Substitutions in an antibody Fv against a speckle-type POZ protein

The antibody covered a mostly helical surface of speckle-type POZ protein B-like from Uloborus diversus, where hydrophobic side chains lay among many charged ones. All structures and binding effects described here were computed, and none was measured at the bench.

Target, possibly a single domain of the protein: MFVSNLKENQENVVDLIDMDSTVAKAMLLYIYTREVDALSPEKTLELYVAADRYMLTELKEECRQYLSENMSSENVGEVFEIAELHSDDVLLKAAKNFFARNVKSILESEAWKEYSAQKPSPSVELLSYAIASNDLFCLK

Starting Fv: VH: EVQLVESGGGLVQPGGSLRLSCAASGFDIYFYGMHWVRQATGKGLEWVSGIDYFGDKYYPDSVKGRFTISRENAKNSLYLQMNSLRAGDTAVYYCARSPRLLSSRSRGMAVWGQGTTVTVSS VL: DIQMTQSPSTLSASVGDRVTITCRASQSIGKALAWYQQKPGKAPKLLIYKASNLESGVPSRFSGSGSGTEFTLTISSLQPDDFATYYCKQSLIGNTFGQGTKVEIK

Structure prediction before any mutation:
């Protein structure tokens, strides 16, 4: 296992040369020190994807927690799609609930208008969840 | 070194098929959106297919139903299957990489191959 | 499909001139616009993304502006290396290139 992981990590380090330098540095810092740098939400999402790709489970969990707490209209669609793709139920529920709690401001944002034009199926899925959640809340 | 190299172009009769390949090196295709863009001699650029990080595939109406984009992450390669070819499909076909979808959705295509020529003629 | 129309189709200019190329979208695309330069026999080169952001390694004499349906690429002082064809491209729904603007020596 250790020798196999070192060889695999060396090949992935070559791939990381093309990765954003901030994300690559954060990943390498974690590998060598187990410390996790504070990054922007966009860089943290890239780090989440890298951590999943390279099987860095604890780093992926740190990224998940950060993303769950730091969503916005700029990234909620992408976080939702990432969570679906990686079967991350915790992150998926966080994205759906964030969308439902903030649906009015998200729908008015330029970021969501662009996202929904490009990704109609995930957009309908998020909207359907928000409608169901808000209707259930209002049916008292 | 980041590089895209297209291959598989050639001469084909109308109604025929071709499969184009694009070999990527210096980066992992897994993380990126990838595209095919064509250009007929003396004409402008035309986007003909894209595939994003999530595996969603996109086509303009001019090729929808005839062209299929795919990728093979293990071989670090992108493909374009072109069926029911027409004379209007004659062009140089470029492979292009968009930036990571997660870092910028509207950043454009910064890495291009050299192109491979497809000629559809009787 | 979103249509992109460039003007002019051909532009004659001298070294040192200020050059302006216009691109119009058939519907609002926000800032989902990029500009490309292409020289004969070469692949396109990305210049500007998100309407106004300069791609790394592109000279500062290039600038972009606009949003919605109207966009402008400006070359503040044309250099010999800038004689090429320029394309705008929308990326809101799929990708659509403009027909191109050829910048030629006067």
């Amino acid at each position: 296992m250790f020798v196999s992981n070192l060889k695999e990590n060396q090949e992935n380090v070559v791939d990381l040369i093309d990765m954003d330098s901030t994300v690559a540095k954060a990943m390498l810092l974690y590998i060598y020190t187990r410390e996790v740098d504070a990054l922007s939400p966009e860089k943290t999402l890239e780090l989440y994807v890298a951590a999943d790709r390279y099987m860095l489970t604890e780093l992926k969990e740190e990224c998940r927690q950060y993303l769950s707490e730091n969503m916005s209209s700029e990234n909620v669609g992408e976080v939702f799609e990432i969570a679906e793709l990686h079967s991350d139920d915790v992150l998926l529920k966080a994205a759906k609930n964030f969308f439902a709690r903030n649906v009015k401001s998200i729908l008015e944002s330029e970021a969501w208008k662009e996202y929904s034009a490009q990704k109609p199926s995930p957009s309908v899925e998020l909207l359907s969840y928000a409608i169901a959640s808000n209707d259930l809340f209002c049916l008292k | 070194e980041v590089q895209l190299v297209e291959s598989g172009g050639g001469l084909v009769q109308p109604g025929g098929s071709l499969r184009l390949s694009c070999a990527a090196s210096g980066f992992d295709i897994y993380f990126y959106g990838m595209h095919w863009v064509r250009q007929a001699t003396g004409k402008g650029l035309e986007w003909v297919s894209g595939i994003d990080y999530f595996g969603d595939k996109y086509y303009p109406d001019s090729v929808k139903g005839r062209f299929t984009i795919s990728r093979e992450n293990a071989k670090n390669s992108l493909y374009l299957q072109m069926n029911s070819l027409r004379a209007g499909d004659t062009a140089v076909y470029y492979c292009a990489r968009s930036p990571r979808l997660l870092s910028s959705r509207s950043r454009g295509m910064a890495v291009w191959g050299q192109g491979t020529t497809v000629t559809v003629s009787s | 499909d979103i249509q992109m129309t460039q003007s002019p189709s051909t532009l004659s200019a001298s070294v040192g001139d200020r050059v302006t190329i216009t691109c119009r979208a058939s519907q609002s695309i926000g800032k989902a616009l990029a500009w490309y330069q292409q020289k004969p026999g070469k692949a396109p080169k990305l210049l500007i993304y998100k309407a106004s952001n300069l791609e790394s390694g592109v000279p500062s004499r290039f600038s972009g502006s606009g949003s919605g349906t109207e966009f402008t690429l400006t070359i503040s002082s044309l250099q010999p290396d800038d004689f090429a064809t320029y394309y705008c491209k929308q990326s809101l729904i799929g990708n659509t290139f403009g027909q191109g603007t050829k910048v030629e020596i006067k």

Numbering runs sequentially along each chain. Antibody residues are marked VH or VL, and unmarked residues belong to the target.

1. The VL G30Y variant outperformed the starting design in predicted binding and became the running best. Glycine at this CDR-L1 position had made no stable contact, whereas tyrosine rested against E110, K113 and E114. Charged residues like these have hydrocarbon stems, which probably gave the ring a useful surface to cover. VH R105 lost a hydrogen bond to Q118 along the way.

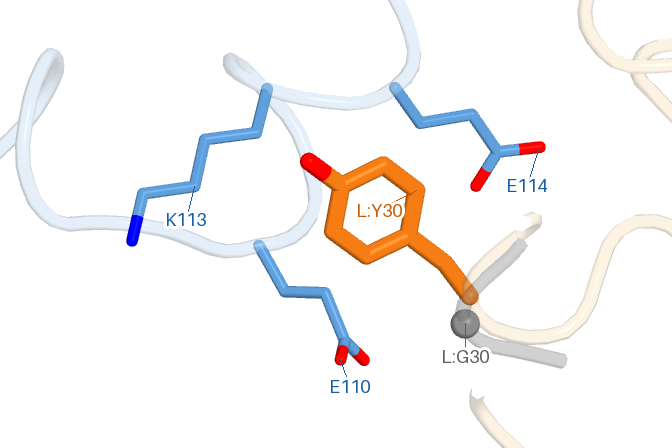
VL G30Y, with the old residue in gray, the new one in orange and target E110, K113 and E114 in blue. Dashes in these pictures mark polar contacts in a single prediction; a bond that most other predictions lack is treated as absent in the text.

2. The prediction for VH S104N placed it level with the running best, and it was not kept. Serine in this part of CDR-H3 had no consistent partner, and asparagine only grazed E78. Nearby, VH R100 gained a salt bridge to D18 while VH L101 lost contact with L45.

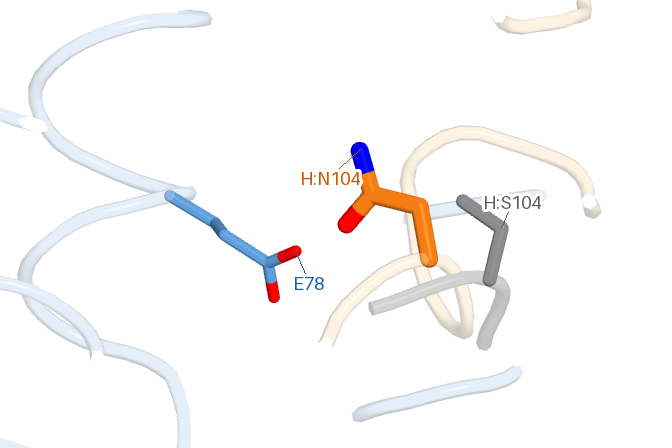
VH S104N beside target E78.

3. The next substitution was VH Y53D, and the computed outcome was a decline in binding. The CDR-H2 tyrosine had covered V49, I82 and L85 and hydrogen-bonded to H86. Aspartate did neither, presumably being too short and too polar for that hydrophobic patch, so tyrosine stayed.

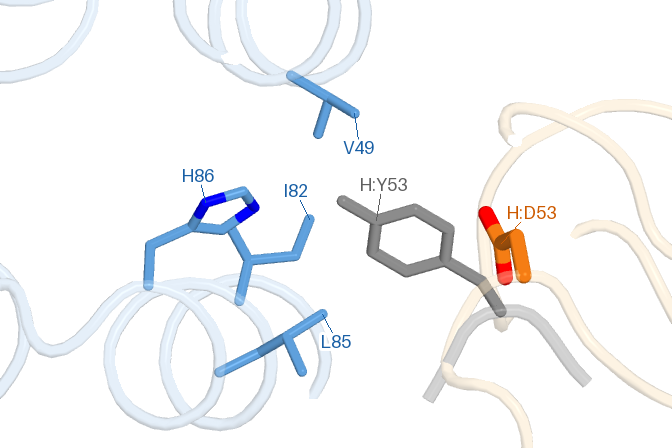
VH Y53D with target V49, I82, L85 and H86.

4. After VH R105S/VL Y30G, modelled binding deteriorated, and both were discarded. In CDR-H3, a salt bridge to E78 gave way to a serine hydrogen bond with Q118, and VH L101 came off L45. Glycine gave up the contacts with E110, K113 and E114. That reversal of design 1 could explain the decline, leaving the serine's own effect unknown.

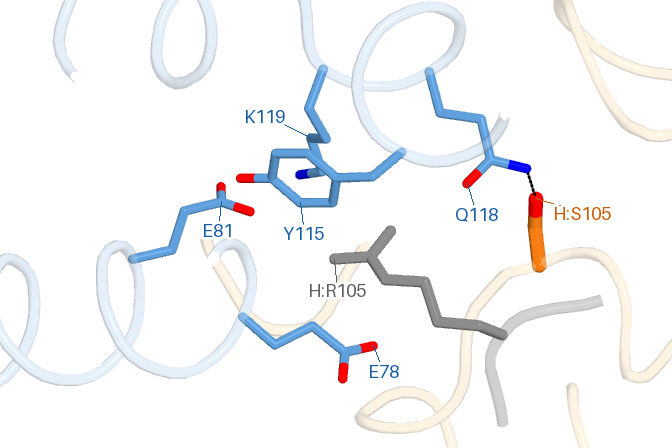
VH R105S with target E78, Q118 and their neighbours.

5. Owing to VH D52Q, the complex was predicted to weaken, so aspartate was retained. This CDR-H2 residue had formed a salt bridge with K119, while neutral glutamine found no lasting partner. The VH Y58 hydrogen bond to K119 also went, as did the contacts of VH F54 with L85 and VH L101 with L45. The charge pair may have helped position the surrounding loops.

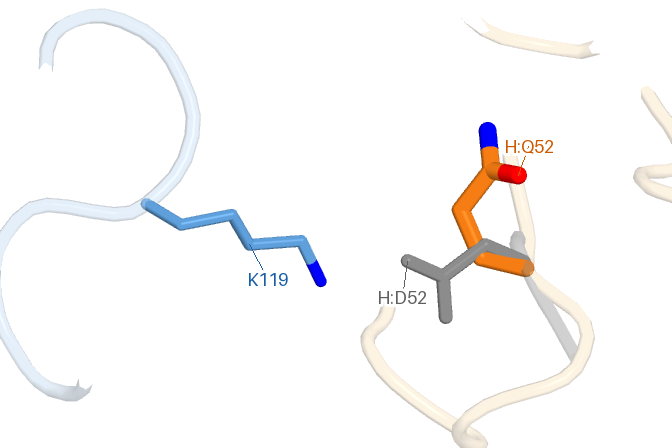
VH D52Q near target K119.

6. With VH R105E/VL Y30F applied, predicted binding was maintained, and the running best stood. Phenylalanine covered the same three residues as tyrosine, suggesting that the ring mattered more than the hydroxyl. Glutamate gave up the E78 salt bridge and sat near the like-charged E42. That bridge therefore looked dispensable, although the two substitutions could have offset each other.

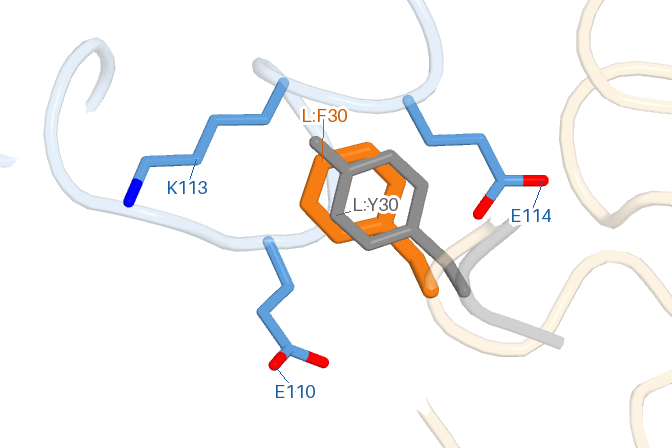
VL Y30F with target E110, K113 and E114.

7. The VH F27Y/L101M variant outperformed the running best in computed binding, and both substitutions were carried forward. In CDR-H1, tyrosine lay against D18 just as phenylalanine had. In CDR-H3, methionine contacted E46 where leucine had touched L45 and I82, and VH L102 picked up E46 and V49. Flexible methionine may have let its neighbour settle better, but neither substitution was tested alone.

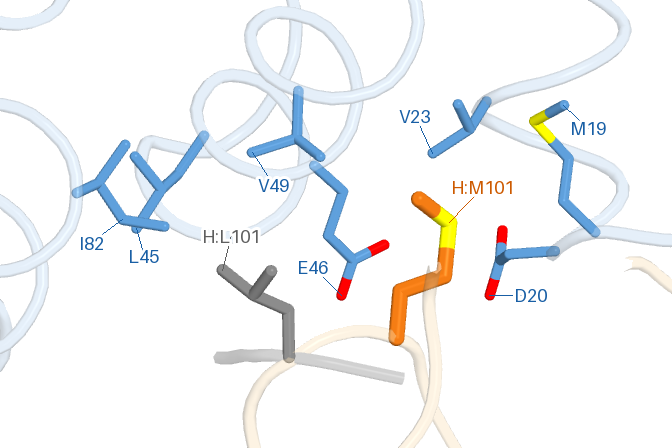
VH L101M among target residues including L45, E46, V49 and I82.

8. The calculation put VH Y30L far below the running best, and it was dropped. The CDR-H1 tyrosine had leaned on R53, whereas leucine held no stable contact, and adjacent VH F31 lost Y54. An aromatic face suits arginine's flat, positively charged end, and leucine's hydrophobicity was apparently no substitute.

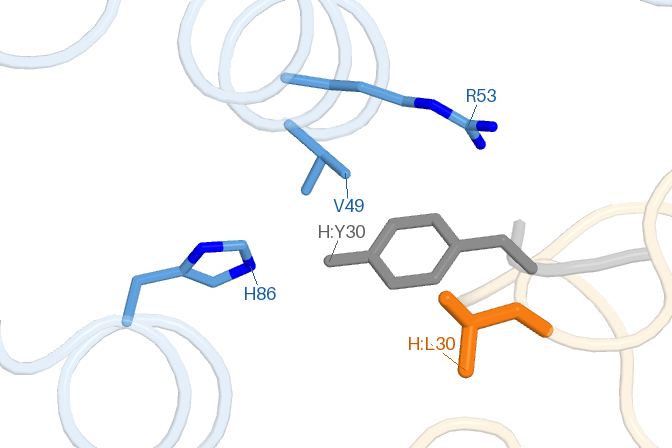
VH Y30L with target V49, R53 and H86.

9. CDR-H3 then received VH P99L/R100Y, and the predicted outcome was an improvement, making this the running best. Neither residue at VH 99 engaged the target steadily. Arginine had bridged to E42 and E46 while lying near the positive K43; tyrosine merely brushed E46. Elsewhere, VH D28 gained a backbone-to-backbone hydrogen bond with D18, VH F31 reached M19, and VH M101 reached D20. The pair may have acted indirectly, seating the antibody better against that target loop.

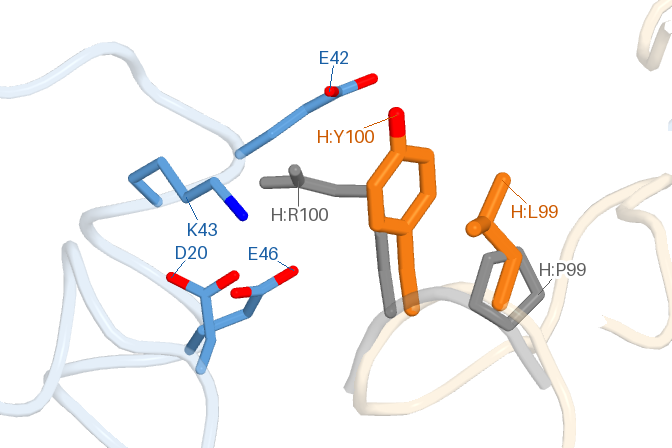
VH P99L/R100Y with target D20, E42, K43 and E46.

10. Modelled binding after VH F54I remained comparable, and phenylalanine stayed. Both side chains at this CDR-H2 position contacted E81, I82 and L85, so the site seemed to accept hydrophobic bulk with or without a ring.

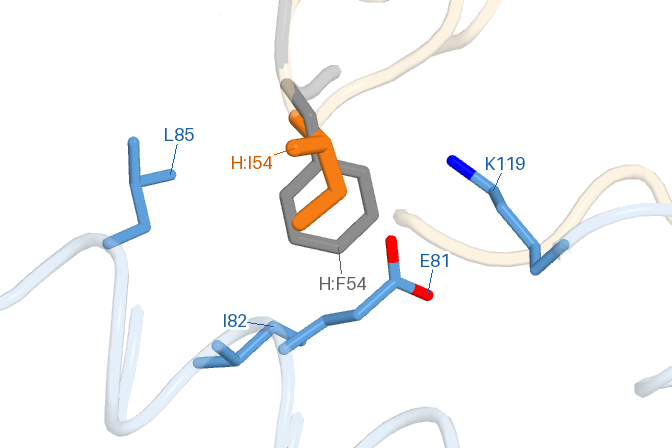
VH F54I with target E81, I82, L85 and K119.

11. Under VH Y100D/VL I93V, the complex was expected to hold about as before, and neither was adopted. Aspartate replaced a glancing contact with E46 by a negative charge near E42 and E46. Valine in CDR-L3 skimmed A117, as isoleucine had. The contacts did not explain why the like charges brought no evident penalty.

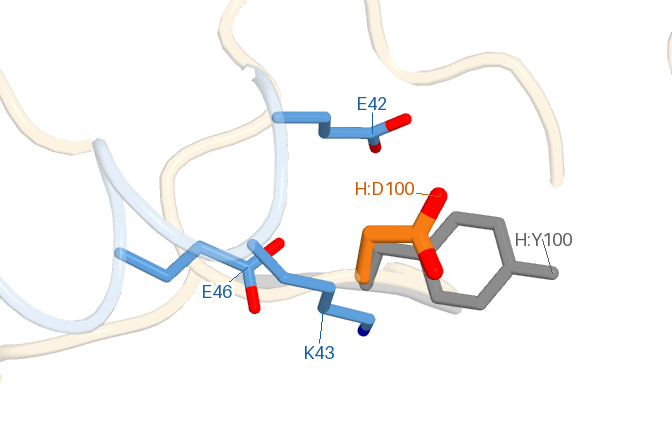
VH Y100D near target E42, K43 and E46.

12. With VH D52Y/VL L92Y applied, predicted binding was sharply reduced, and the pair was rejected. The VH tyrosine lost the K119 salt bridge without finding another partner, while the CDR-L3 tyrosine kept leucine's contacts with E114 and A117. VH D28 gained a hydrogen bond to Y54, but VH Y32 lost one to the D20 backbone and VL Y30 came off E114. Given design 5, the missing bridge probably contributed, though either new ring could have added to the damage.

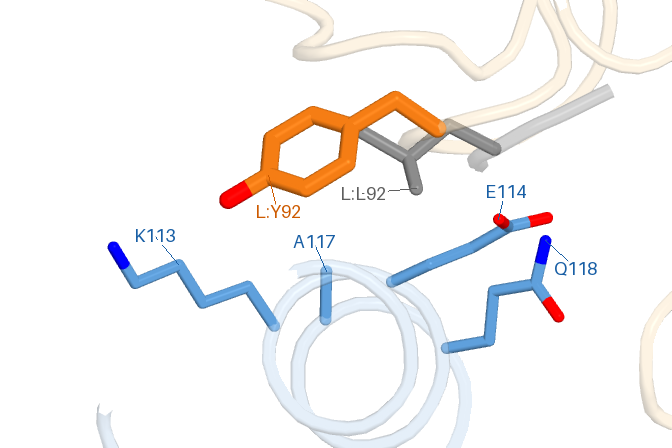
VL L92Y with target K113, E114, A117 and Q118.

13. The VH F31H/VL K31R variant underperformed the running best by a wide margin in predicted binding and was set aside. The CDR-H1 phenylalanine had nestled among M19, V49, A50, R53 and Y54. Histidine kept only R53, adding a hydrogen bond to it. VH Y30 also lost R53, and VH Y32 and VH M101 lost D20. In CDR-L1, lysine had grazed E110, and arginine grazed E110 and E114. The smaller, more polar histidine was the likelier cause, though it was not isolated.

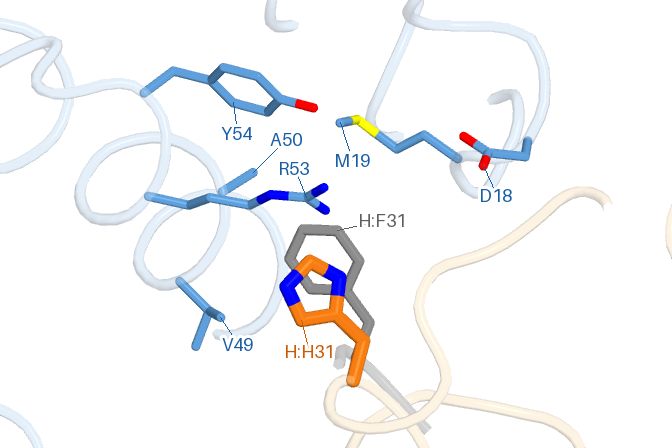
VH F31H with target M19, V49, A50, R53 and Y54.

14. The prediction for VH F31Y/R105W placed it far below the running best, which again stood. Tyrosine kept V49 and R53 but lost M19, A50 and Y54, perhaps because the site could not accommodate a hydroxyl. VH D28 lost its bonds to D18 and R53, and VH Y30 came off R53. Tryptophan only brushed E42, giving up arginine's E78 salt bridge and hydrogen bond to the E74 backbone. Designs 6 and 13 pointed toward VH F31Y, without clearing the bulky tryptophan.

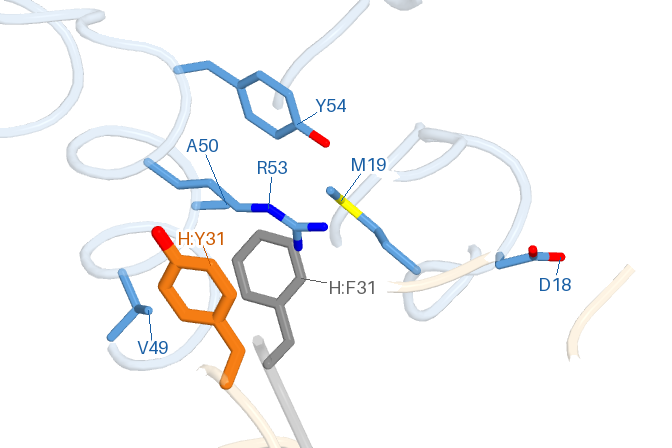
VH F31Y with target M19, V49, A50, R53 and Y54.

15. VH L102P/S104E was introduced into CDR-H3, and the computed outcome was a decline, so neither was kept. Leucine had covered L45, E46 and V49, while proline contacted only I82. Glutamate lost serine's faint contact with K119. VH R105 gained Y115, but the VH D28 backbone bond to D18 disappeared, along with the contacts of VH Y32 and VH M101 with D20. Proline may have reshaped the loop, and extra negative charge may have suited this acidic region poorly.

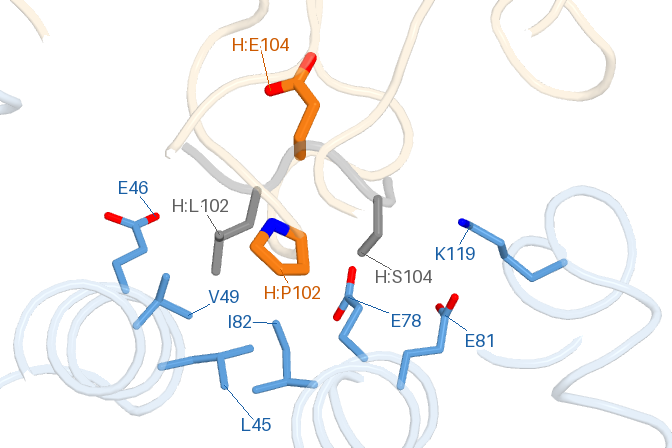
VH L102P/S104E with target L45, E46, V49, I82 and K119.

The best overall was design 9, carrying VH F27Y/P99L/R100Y/L101M and VL G30Y. It was predicted to bind far better than the starting Fv.

Final Fv: VH: EVQLVESGGGLVQPGGSLRLSCAASGYDIYFYGMHWVRQATGKGLEWVSGIDYFGDKYYPDSVKGRFTISRENAKNSLYLQMNSLRAGDTAVYYCARSLYMLSSRSRGMAVWGQGTTVTVSS VL: DIQMTQSPSTLSASVGDRVTITCRASQSIYKALAWYQQKPGKAPKLLIYKASNLESGVPSRFSGSGSGTEFTLTISSLQPDDFATYYCKQSLIGNTFGQGTKVEIK

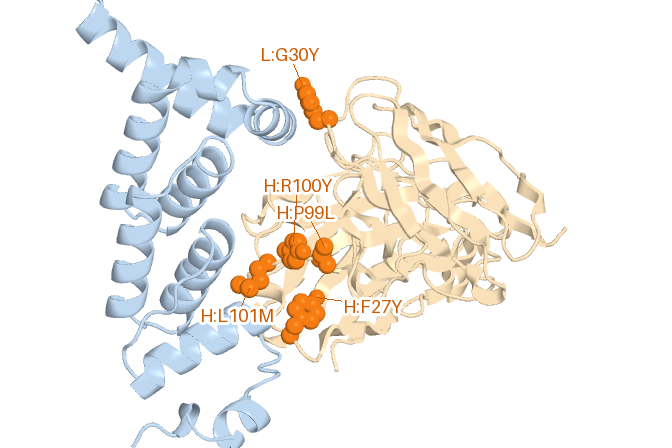
The whole final complex, with the target in pale blue, the antibody in pale orange and the side chains that differ from the start as orange spheres.

For this target, the predictions favored an aromatic core: phenylalanine at VH 31 among M19, V49, A50, R53 and Y54, tyrosine at VH 30 against R53, and tyrosine at VH 53 over V49, I82 and L85. Around it, they favored aspartate at VH 52 for K119 and a ring at VL 30 along E110, K113 and E114, while either phenylalanine or isoleucine served at VH 54. Support for VH Y27, VH L99, VH Y100, VH M101 and VH L102 came only from paired substitutions. Salt bridges seemed unequal in value, since designs lacking those of VH R100 or VH R105 could hold level or improve. The predictions argued against removing the K119 charge partner or the rings at VH 30 and VH 53 and, less certainly, against a polar group at VH 31 or proline at VH 102.